# Minibinder variants against the guanylate kinase-like domain of mouse tight junction protein 2

Our landmark is a tyrosine on a helix of the target, offering an aromatic ring to lean on and a hydroxyl for hydrogen bonding. It belongs to the guanylate kinase-like domain of mouse tight junction protein 2, and facing it is an 86-residue minibinder. Every structure and every shift in binding here is computed by a model, and none is measured.

The target: GDRADFWRMRGQRSSGGVKKNLRKSREDLAAAVSVSTKFPAYEKVLLREAGFKRPVVLFGPIADIAMERLATELPDLFQTAKTEPKDAGSEKSSGVVRLNTVRQIIEQDKHALLDVTPKAVDLLNYTQWFPIVIFFNPDSRQGVKTIRQRLSPTSNKSSRKLFDQANKLKKTCSHLFTATINVNSANDGWFGSLKDSIQ

The starting binder: NKIPEFIPKGGKISELEEKDRRNLISFIKLHYIFKKYKSDDKYDEDDIKYTEEELNEFAKEFFKEEPKLRKEIPENNDKNGLEVRQ

Backbone model:
């Protein structure tokens, strides 16, 4: 394989000269020169080809519906990562997805579909798998109820709770999102947007 | 299918856009935790605080030696399973 591609960090330097949005004056030019003499401890983030199918993490009030649809309609490209119980002492029965499970799906040339926490996304970034993190932004509390009744009528999940959880996640974890899809509860345009965001 | 690549440049973490800064800080905190604490050690991530200068120094070390360390963590640490949302 392609192990080396996603474990490697480059020592490449970007030029330090991305000019700040300064006024168009002689004073602005002098300020720009002053900024360019700093020696930052970090380099700018560069985008490069992944060389593998990145894991996909979905957040928001229709994340479960979207996840099932991707796995069902596009099984050659997506595979839901199985969860395992925490046996040792977790009375709340929270499950985990093992990192090896994700690796196996990547090795099968598929996007691992993950129903995991924001802290888990931090771990995925640390492993250099850099998941595609999609947030489904609801249009309204009633909109969430409407779309879920249409797309998942047998679900017993509380639409109000999902809406509130989505807004909290948006406020606290938006830095993790690769893309945000504004959901129109009246149609299914979100699915096309979802596929476009992953590709 | 593009991924980010964090590359040292000798600046301050505070000069990154907020999104990149928060993600880089999370990288550095995890690197420090995995370097300082063994797999059976107890720690509370929220108790670990750093100044900007400390974070800049950790970033330099992180990018200098990072590739080997990250490969080892996924292979050796079943305790760091990805928590499933409730």
């Amino acid at each position: 394989g392609d192990r080396a591609d996603f474990w490697r960090m480059r020592g490449q330097r970007s030029s330090g000269g991305v000019k700040k949005n300064l006024r168009k004056s002689r004073e602005d030019l002098a300020a720009a020169v002053s900024v360019s003499t700093k020696f930052p401890a970090y380099e700018k983030v560069l985008l490069r080809e992944a060389g593998f199918k990145r894991p996909v993490v979905l957040f928001g009030p229709i994340a479960d519906i979207a996840m099932e649809r991707l796995a069902t309609e596009l099984p050659d490209l997506f595979q839901t990562a199985k969860t395992e119980p925490k046996d040792a002492g977790s009375e709340k029965s929270s499950g985990v997805v093992r990192l090896n499970t994700v690796r196996q799906i990547i090795e099968q040339d598929k996007h691992a579909l993950l129903d995991v926490t924001p802290k888990a996304v931090d771990l995925l970034n640390y492993t250099q798998w850099f998941p595609i993190v999609i947030f489904f932004n609801p249009d309204s509390r009633q909109g969430v109820k409407t779309i879920r009744q249409r797309l998942s009528p047998t679900s017993n999940k509380s639409s109000r709770k999902l809406f509130d959880q989505a807004n909290k996640l948006k406020k606290t974890c938006s830095h993790l999102f690769t893309a945000t899809i504004n959901v129109n509860s009246a149609n299914d345009g979100w699915f096309g947007s979802l596929k476009d965001s992953i590709q | 299918n593009k991924i980010p690549e964090f590359i040292p440049k000798g600046g301050k973490i505070s000069e990154l856009e907020e999104k990149d800064r928060r993600n880089l800080i999370s990288f550095i905190k995890l690197h420090y935790i995995f370097k300082k604490y063994k797999s059976d050690d107890k720690y509370d991530e929220d108790d670990i605080k750093y100044t900007e200068e400390e974070l800049n120094e950790f970033a330099k070390e992180f990018f200098k030696e990072e590739p080997k360390l990250r490969k080892e963590i996924p292979e050796n640490n079943d305790k760091n399973g990805l928590e499933v949302r409730q």

That tyrosine is target Y126. The binder's second and third helices gather around it, while the binder's tail pairs with the backbone of nearby target loops.

1. We begin with F27Q and P74L, and the modelled interface improves greatly. In helix 2, glutamine keeps the phenylalanine's contact with target N125 and Y126 and adds hydrogen bonds to the backbone of D122 and Y126. In helix 3, proline lay against target W7, whereas leucine, in a shifted pose, meets the hydrophobic L99, L123 and Y126. Either change could be responsible, and both go forward.

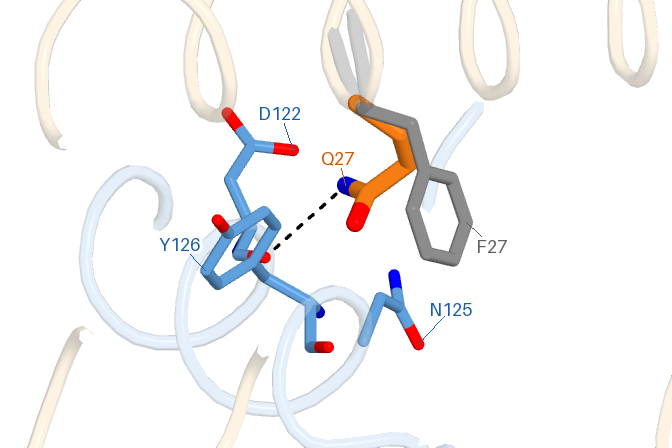
F27Q beside target D122, N125 and Y126, with the old side chain gray, the new one orange and target residues blue. Dashes in these pictures mark polar contacts in a single prediction; the text follows the consensus of the predictions, so the two can differ.

2. R22K, in helix 2, is predicted to be tolerated, without benefit. Lysine rests on target H175 as arginine does, so one long, positive side chain seems to stand in for another. We keep arginine.

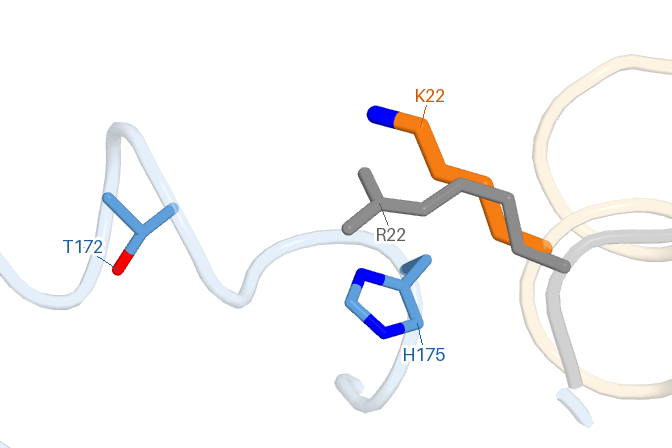
R22K with target T172 and H175.

3. With the loop change K49D, the calculation has no real preference. Lysine only grazes target R10, while aspartate touches G11 and hydrogen bonds to Q12. These new contacts near the target's N terminus bring no net gain, so the change is dropped.

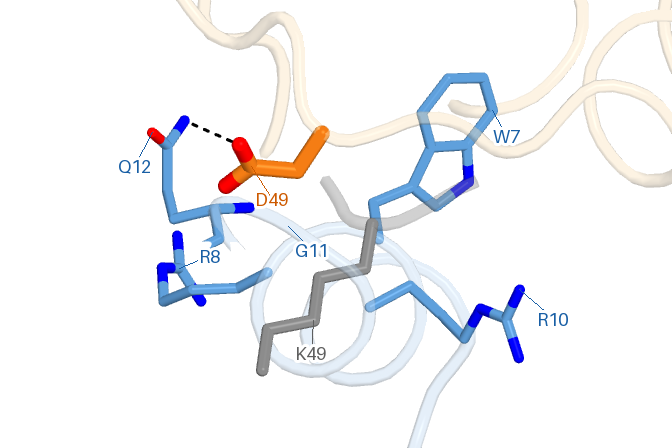
K49D near target R10, G11 and Q12.

4. V84T, in the tail, gives a poorer predicted binder. Threonine keeps valine's contacts with target T83, G95 and V96, and even adds a hydrogen bond to the G95 backbone. The shapes are similar, so perhaps that bond fails to repay the cost of taking a hydroxyl out of water. Valine stays.

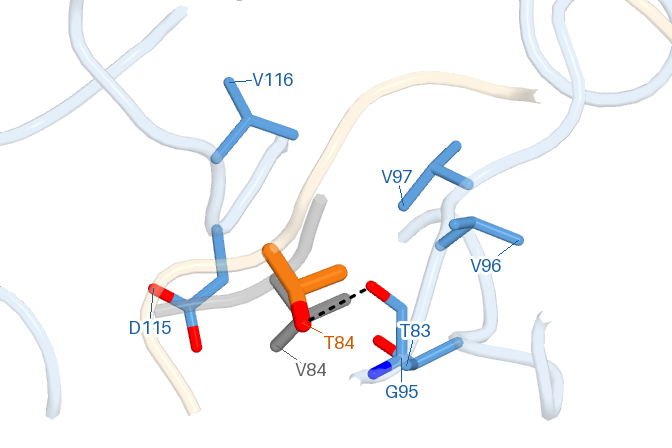
V84T among target T83, G95 and V96.

5. The next candidate, D40F, is favored by the calculation. The aspartate in this binder loop has no stable partner. Phenylalanine lies against target L123, and its backbone hydrogen bonds to K119. Covering a leucine with an aromatic ring plausibly helps, though binder Y43 also gains a hydrogen bond to target D122 as the pose moves. This becomes the best design so far.

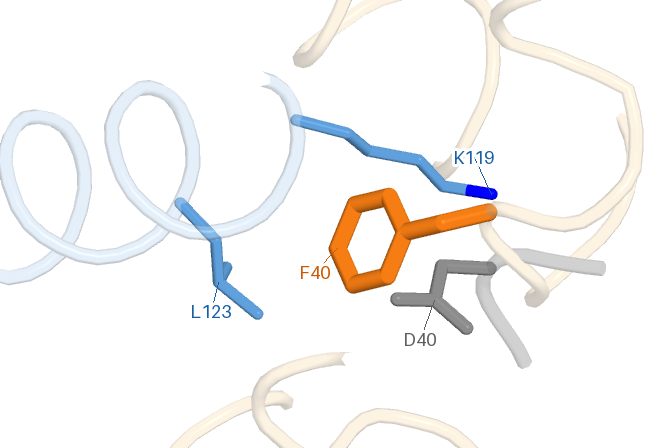
D40F with target K119 and L123.

6. E83P, in the tail, is predicted to destabilize the complex. Proline retains backbone hydrogen bonding to target T117 and adds contact with A120, so the local contacts do not explain it. Its rigid ring may strain the tail, and in the shifted pose binder F40 loses its bond to target K119. We keep glutamate.

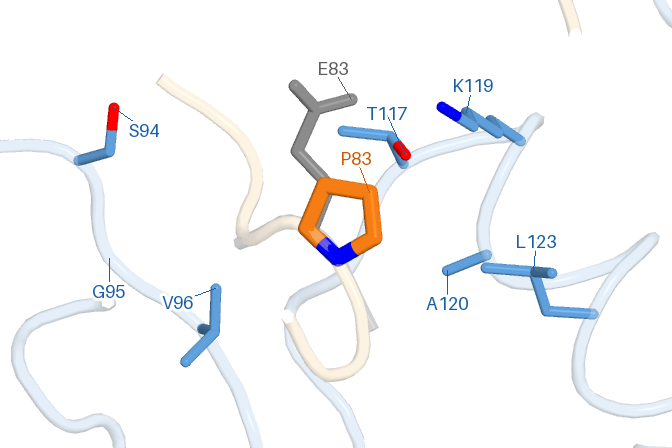
E83P near target T117, K119 and A120.

7. K9F, in helix 1, leaves predicted binding about level. Lysine and phenylalanine alike merely brush target Y42, so the ring apparently finds little surface to cover. The change is set aside.

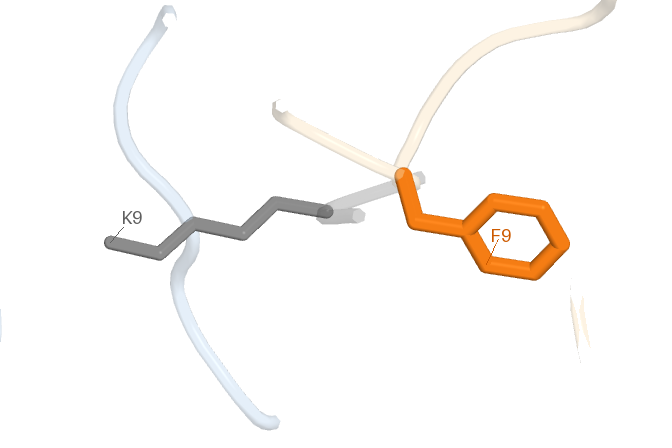
K9F, with no target residue near enough to be drawn.

8. Together, P8A and N77F are predicted to be tolerated, with no advantage. Binder position 8 scarcely reaches the target in either form. In helix 3, phenylalanine extends asparagine's contact with target L99 to L123 and L124, but the binder's N terminus loses several contacts. Gains and losses may cancel, and neither change is kept.

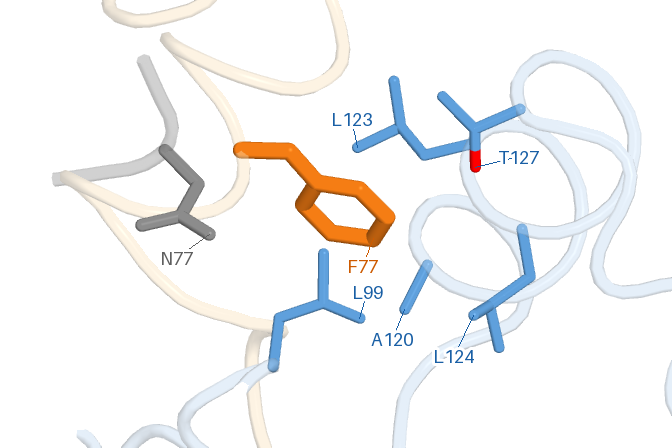
N77F facing target L99, L123 and L124.

9. With D41E, N56D and G81Y, the modelled interface deteriorates slightly. The longer acid at binder position 41 forms a salt bridge with target K86, and the new tyrosine hydrogen bonds to that same lysine, while position 56 has no lasting contact. The original residues hardly touch the target, so their contacts give no explanation. Losing glycine's flexibility is one possible cost. We discard all three.

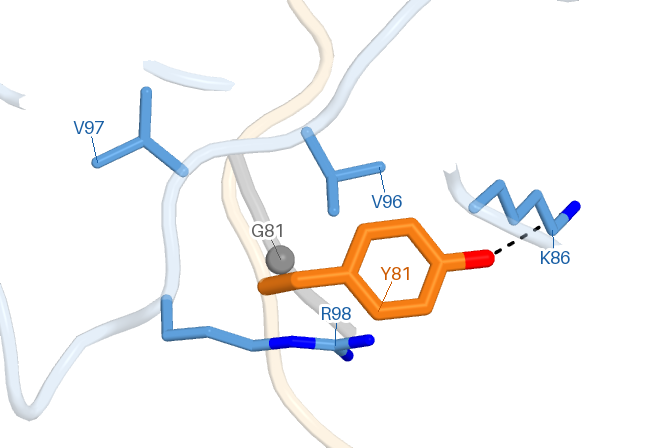
G81Y beside target K86 and V96.

10. The combination F58K, L69V and N77L is predicted to be advantageous. All three lie in helix 3, where position 58 stays clear of the target and position 69 still just skims target Y126. Leucine 77 meets target L123, where asparagine met L99. Pairing two leucines makes chemical sense, but this candidate cannot assign the credit. All three join the best design so far.

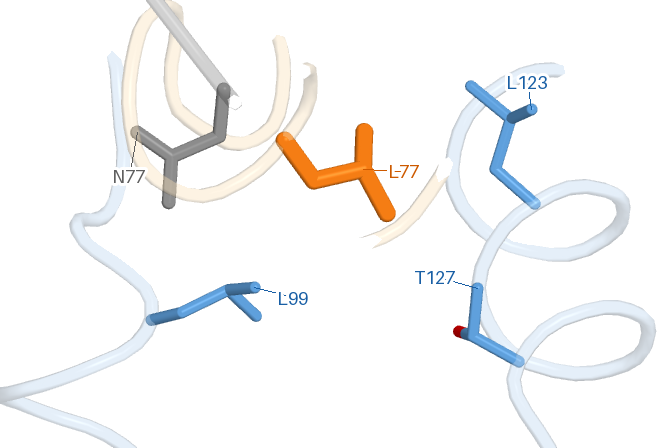
N77L with target L99, L123 and T127.

11. E5F, D41W and K60D make little difference to the calculation. In helix 1, phenylalanine trades glutamate's salt bridge with target R48 for packing against V45, R48 and F130. The loop tryptophan finds no steady partner, and binder position 60 gives up its contact with target P40. Nothing is carried forward.

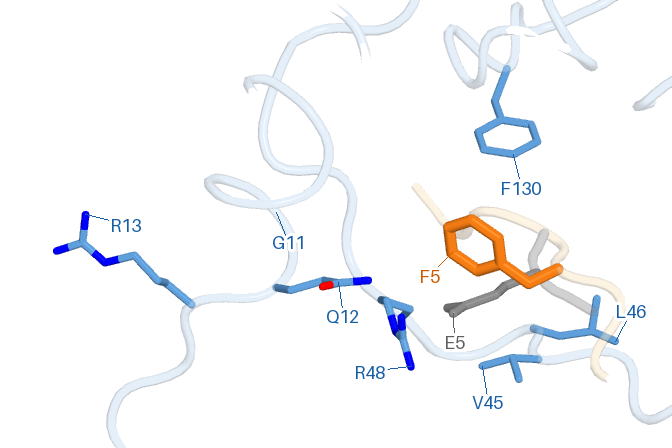
E5F near target V45, R48 and F130.

12. P8K yields a better predicted binder. The proline in helix 1 only grazes target A41 and Y42, and lysine holds no contact, so there is no direct explanation. Removing proline may let the backbone settle differently, although alanine here, alongside N77F, brought no gain. In the new pose, binder Y43 touches target K119 and binder R85 lies against target D115. We keep the lysine.

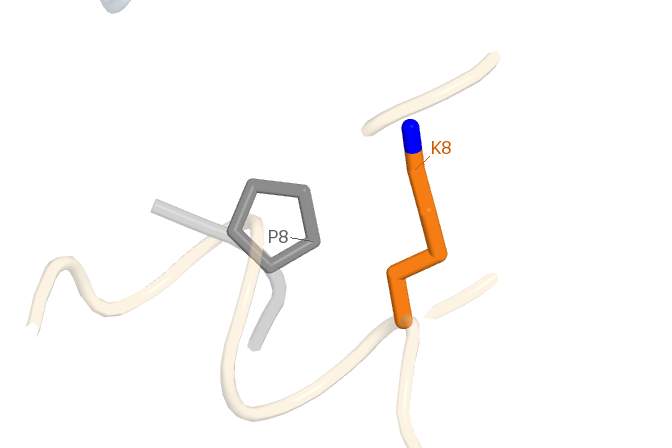
P8K, with no target residue within drawing range.

13. Q27L, L74Q and E83Q are jointly predicted to be neutral. Leucine 27 stays on target Y126 but loses glutamine's hydrogen bonds. Glutamine 74 keeps contact with target T127 and bonds to W129, while glutamine 83 preserves the backbone pairing with target T117. The hydrogen bonds from binder position 27 thus seem dispensable, or are offset here. The best design so far stands.

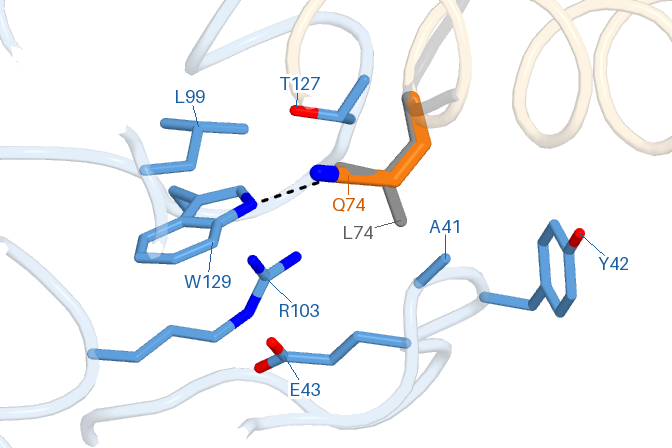
L74Q with target A41, T127 and W129.

14. R85N, in the tail, is predicted to be tolerated. Arginine makes a salt bridge with target D115 and hydrogen bonds to the backbone of L58 and V116. Asparagine loses these, yet keeps the backbone pairing with D115 and the packing along target residues 115 to 117. The main chain may matter more here than the charge. With nothing gained, arginine remains.

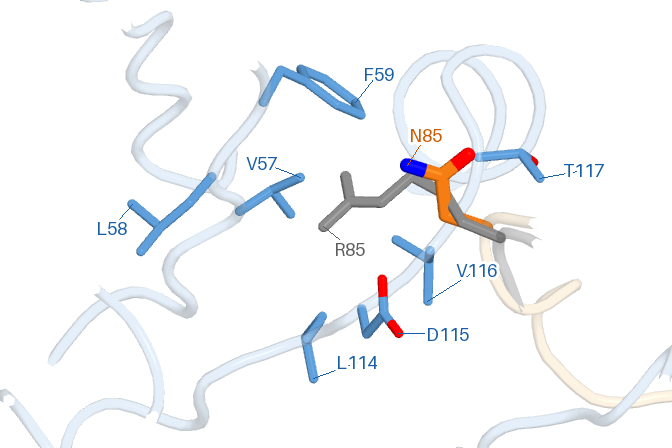
R85N alongside target L58, F59, D115, V116 and T117.

15. After R22Q, Q27M and D78S, the modelled interface is about as good as before. Glutamine 22 still touches target H175, without arginine's hydrogen bonds. Methionine 27 lies across target D122, N125 and Y126, and serine 78 exchanges a salt bridge with target R103 for a backbone hydrogen bond to R98. The new contacts may compensate for the lost ones. We adopt none of these changes.

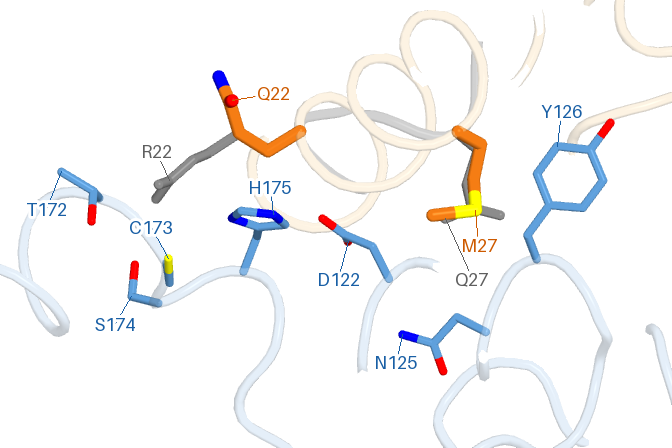
Q27M and R22Q with target D122, N125, Y126 and H175.

16. E66D, in helix 3, is disfavored by the calculation. Glutamate lightly touches target Y126, and the shorter aspartate only brushes target R3. Nearby, binder R70 loses contact with target T127 and Q128, and binder I73 with target T127. The cost may therefore be indirect, through the seating of the helix. Glutamate stays.

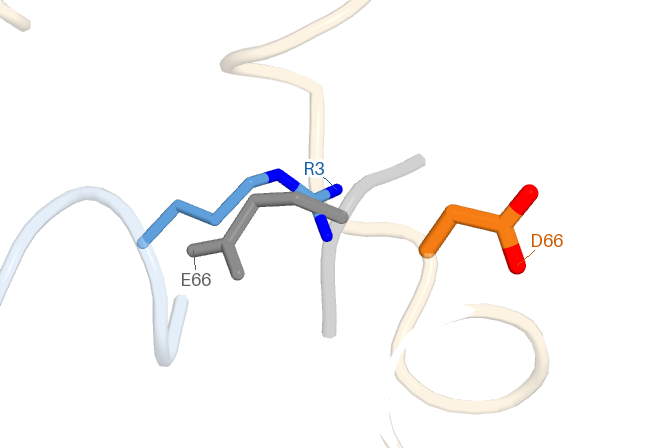
E66D with target R3.

17. P67D with V84P is predicted to be severely damaging. Binder position 67, in helix 3, has little contact either way. In the tail, proline has no amide hydrogen to donate, and valine's backbone bond to target G95 disappears. The pose shifts, and helix 2 loses contacts around target H175. Broken tail pairing is a likely cause, though the two changes are not separated. Both are dropped.

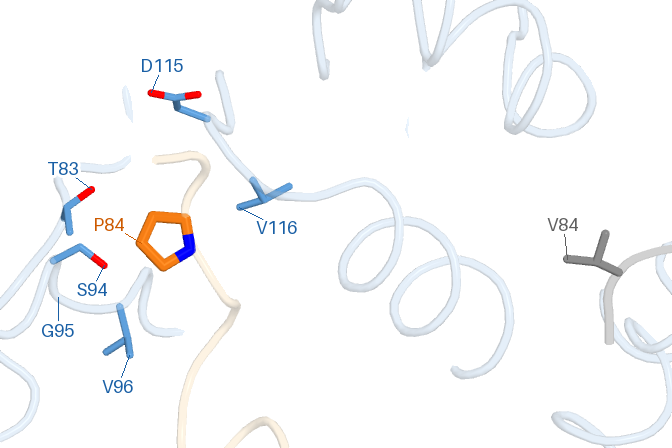
V84P among target T83, S94, G95 and V96.

18. R70Q makes a poorer predicted binder. From helix 3, arginine stretches across target Y126, T127 and Q128. Glutamine hydrogen bonds to Q128 and the Y126 backbone and avoids a like charge at target R3, so the local picture does not explain the decline. Losses elsewhere may, as binder N23 leaves target H175 and binder Y43 leaves target K119. We retain arginine.

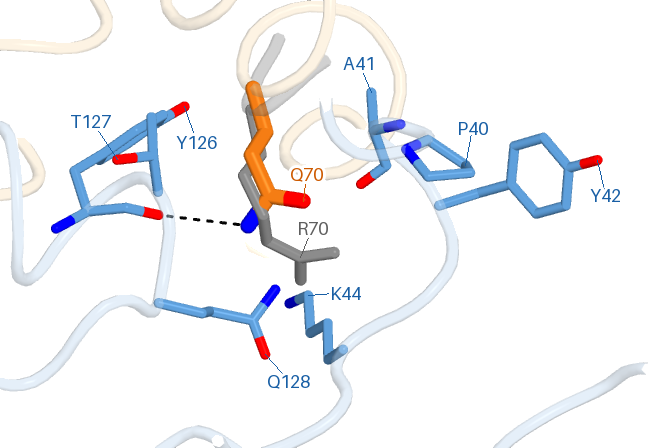
R70Q beside target Y126, T127 and Q128.

The best design overall is candidate 12, a far better predicted binder than the start, with a confidently modelled interface. It carries P8K, F27Q, D40F, F58K, L69V, P74L and N77L.

Its sequence: NKIPEFIKKGGKISELEEKDRRNLISQIKLHYIFKKYKSFDKYDEDDIKYTEEELNEKAKEFFKEEPKVRKEILENLDKNGLEVRQ

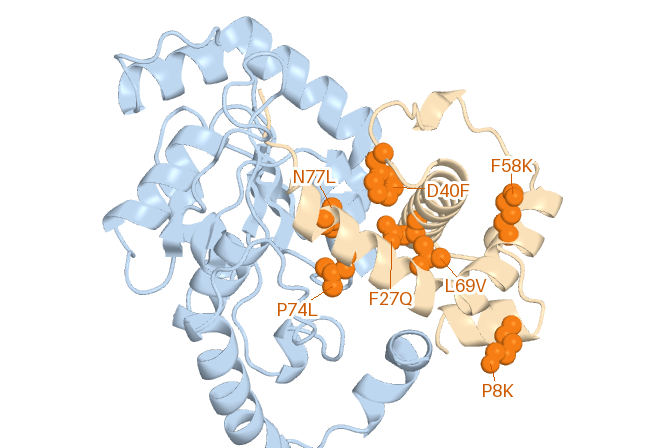
The whole final complex, with the target pale blue, the binder pale orange and side chains that differ from the start as orange spheres.

So what does this target want? The predictions favor a binder that surrounds target Y126, here with Q27, H31, F62, R70 and I73, and covers the hydrophobic patch around target L99 and L123 with nonpolar side chains, here L30, F40, L77 and L82. Among the changes at this surface, only phenylalanine 40 shows a predicted gain on its own. Binder position 27 accepts glutamine, leucine or methionine in the combinations tried, and position 22 reaches target H175 with arginine, lysine or glutamine.

The predictions also favor a tail whose residues 82 to 85 pair with the backbone of target V97, T117, G95 and D115. Valine is preferred at binder position 84, while the charges at 83 and 85 appear optional. The calculations argue against proline in this stretch, threonine at 84, and shortening binder E66 to aspartate or R70 to glutamine. They give little reward for extra contacts at the margins of the site.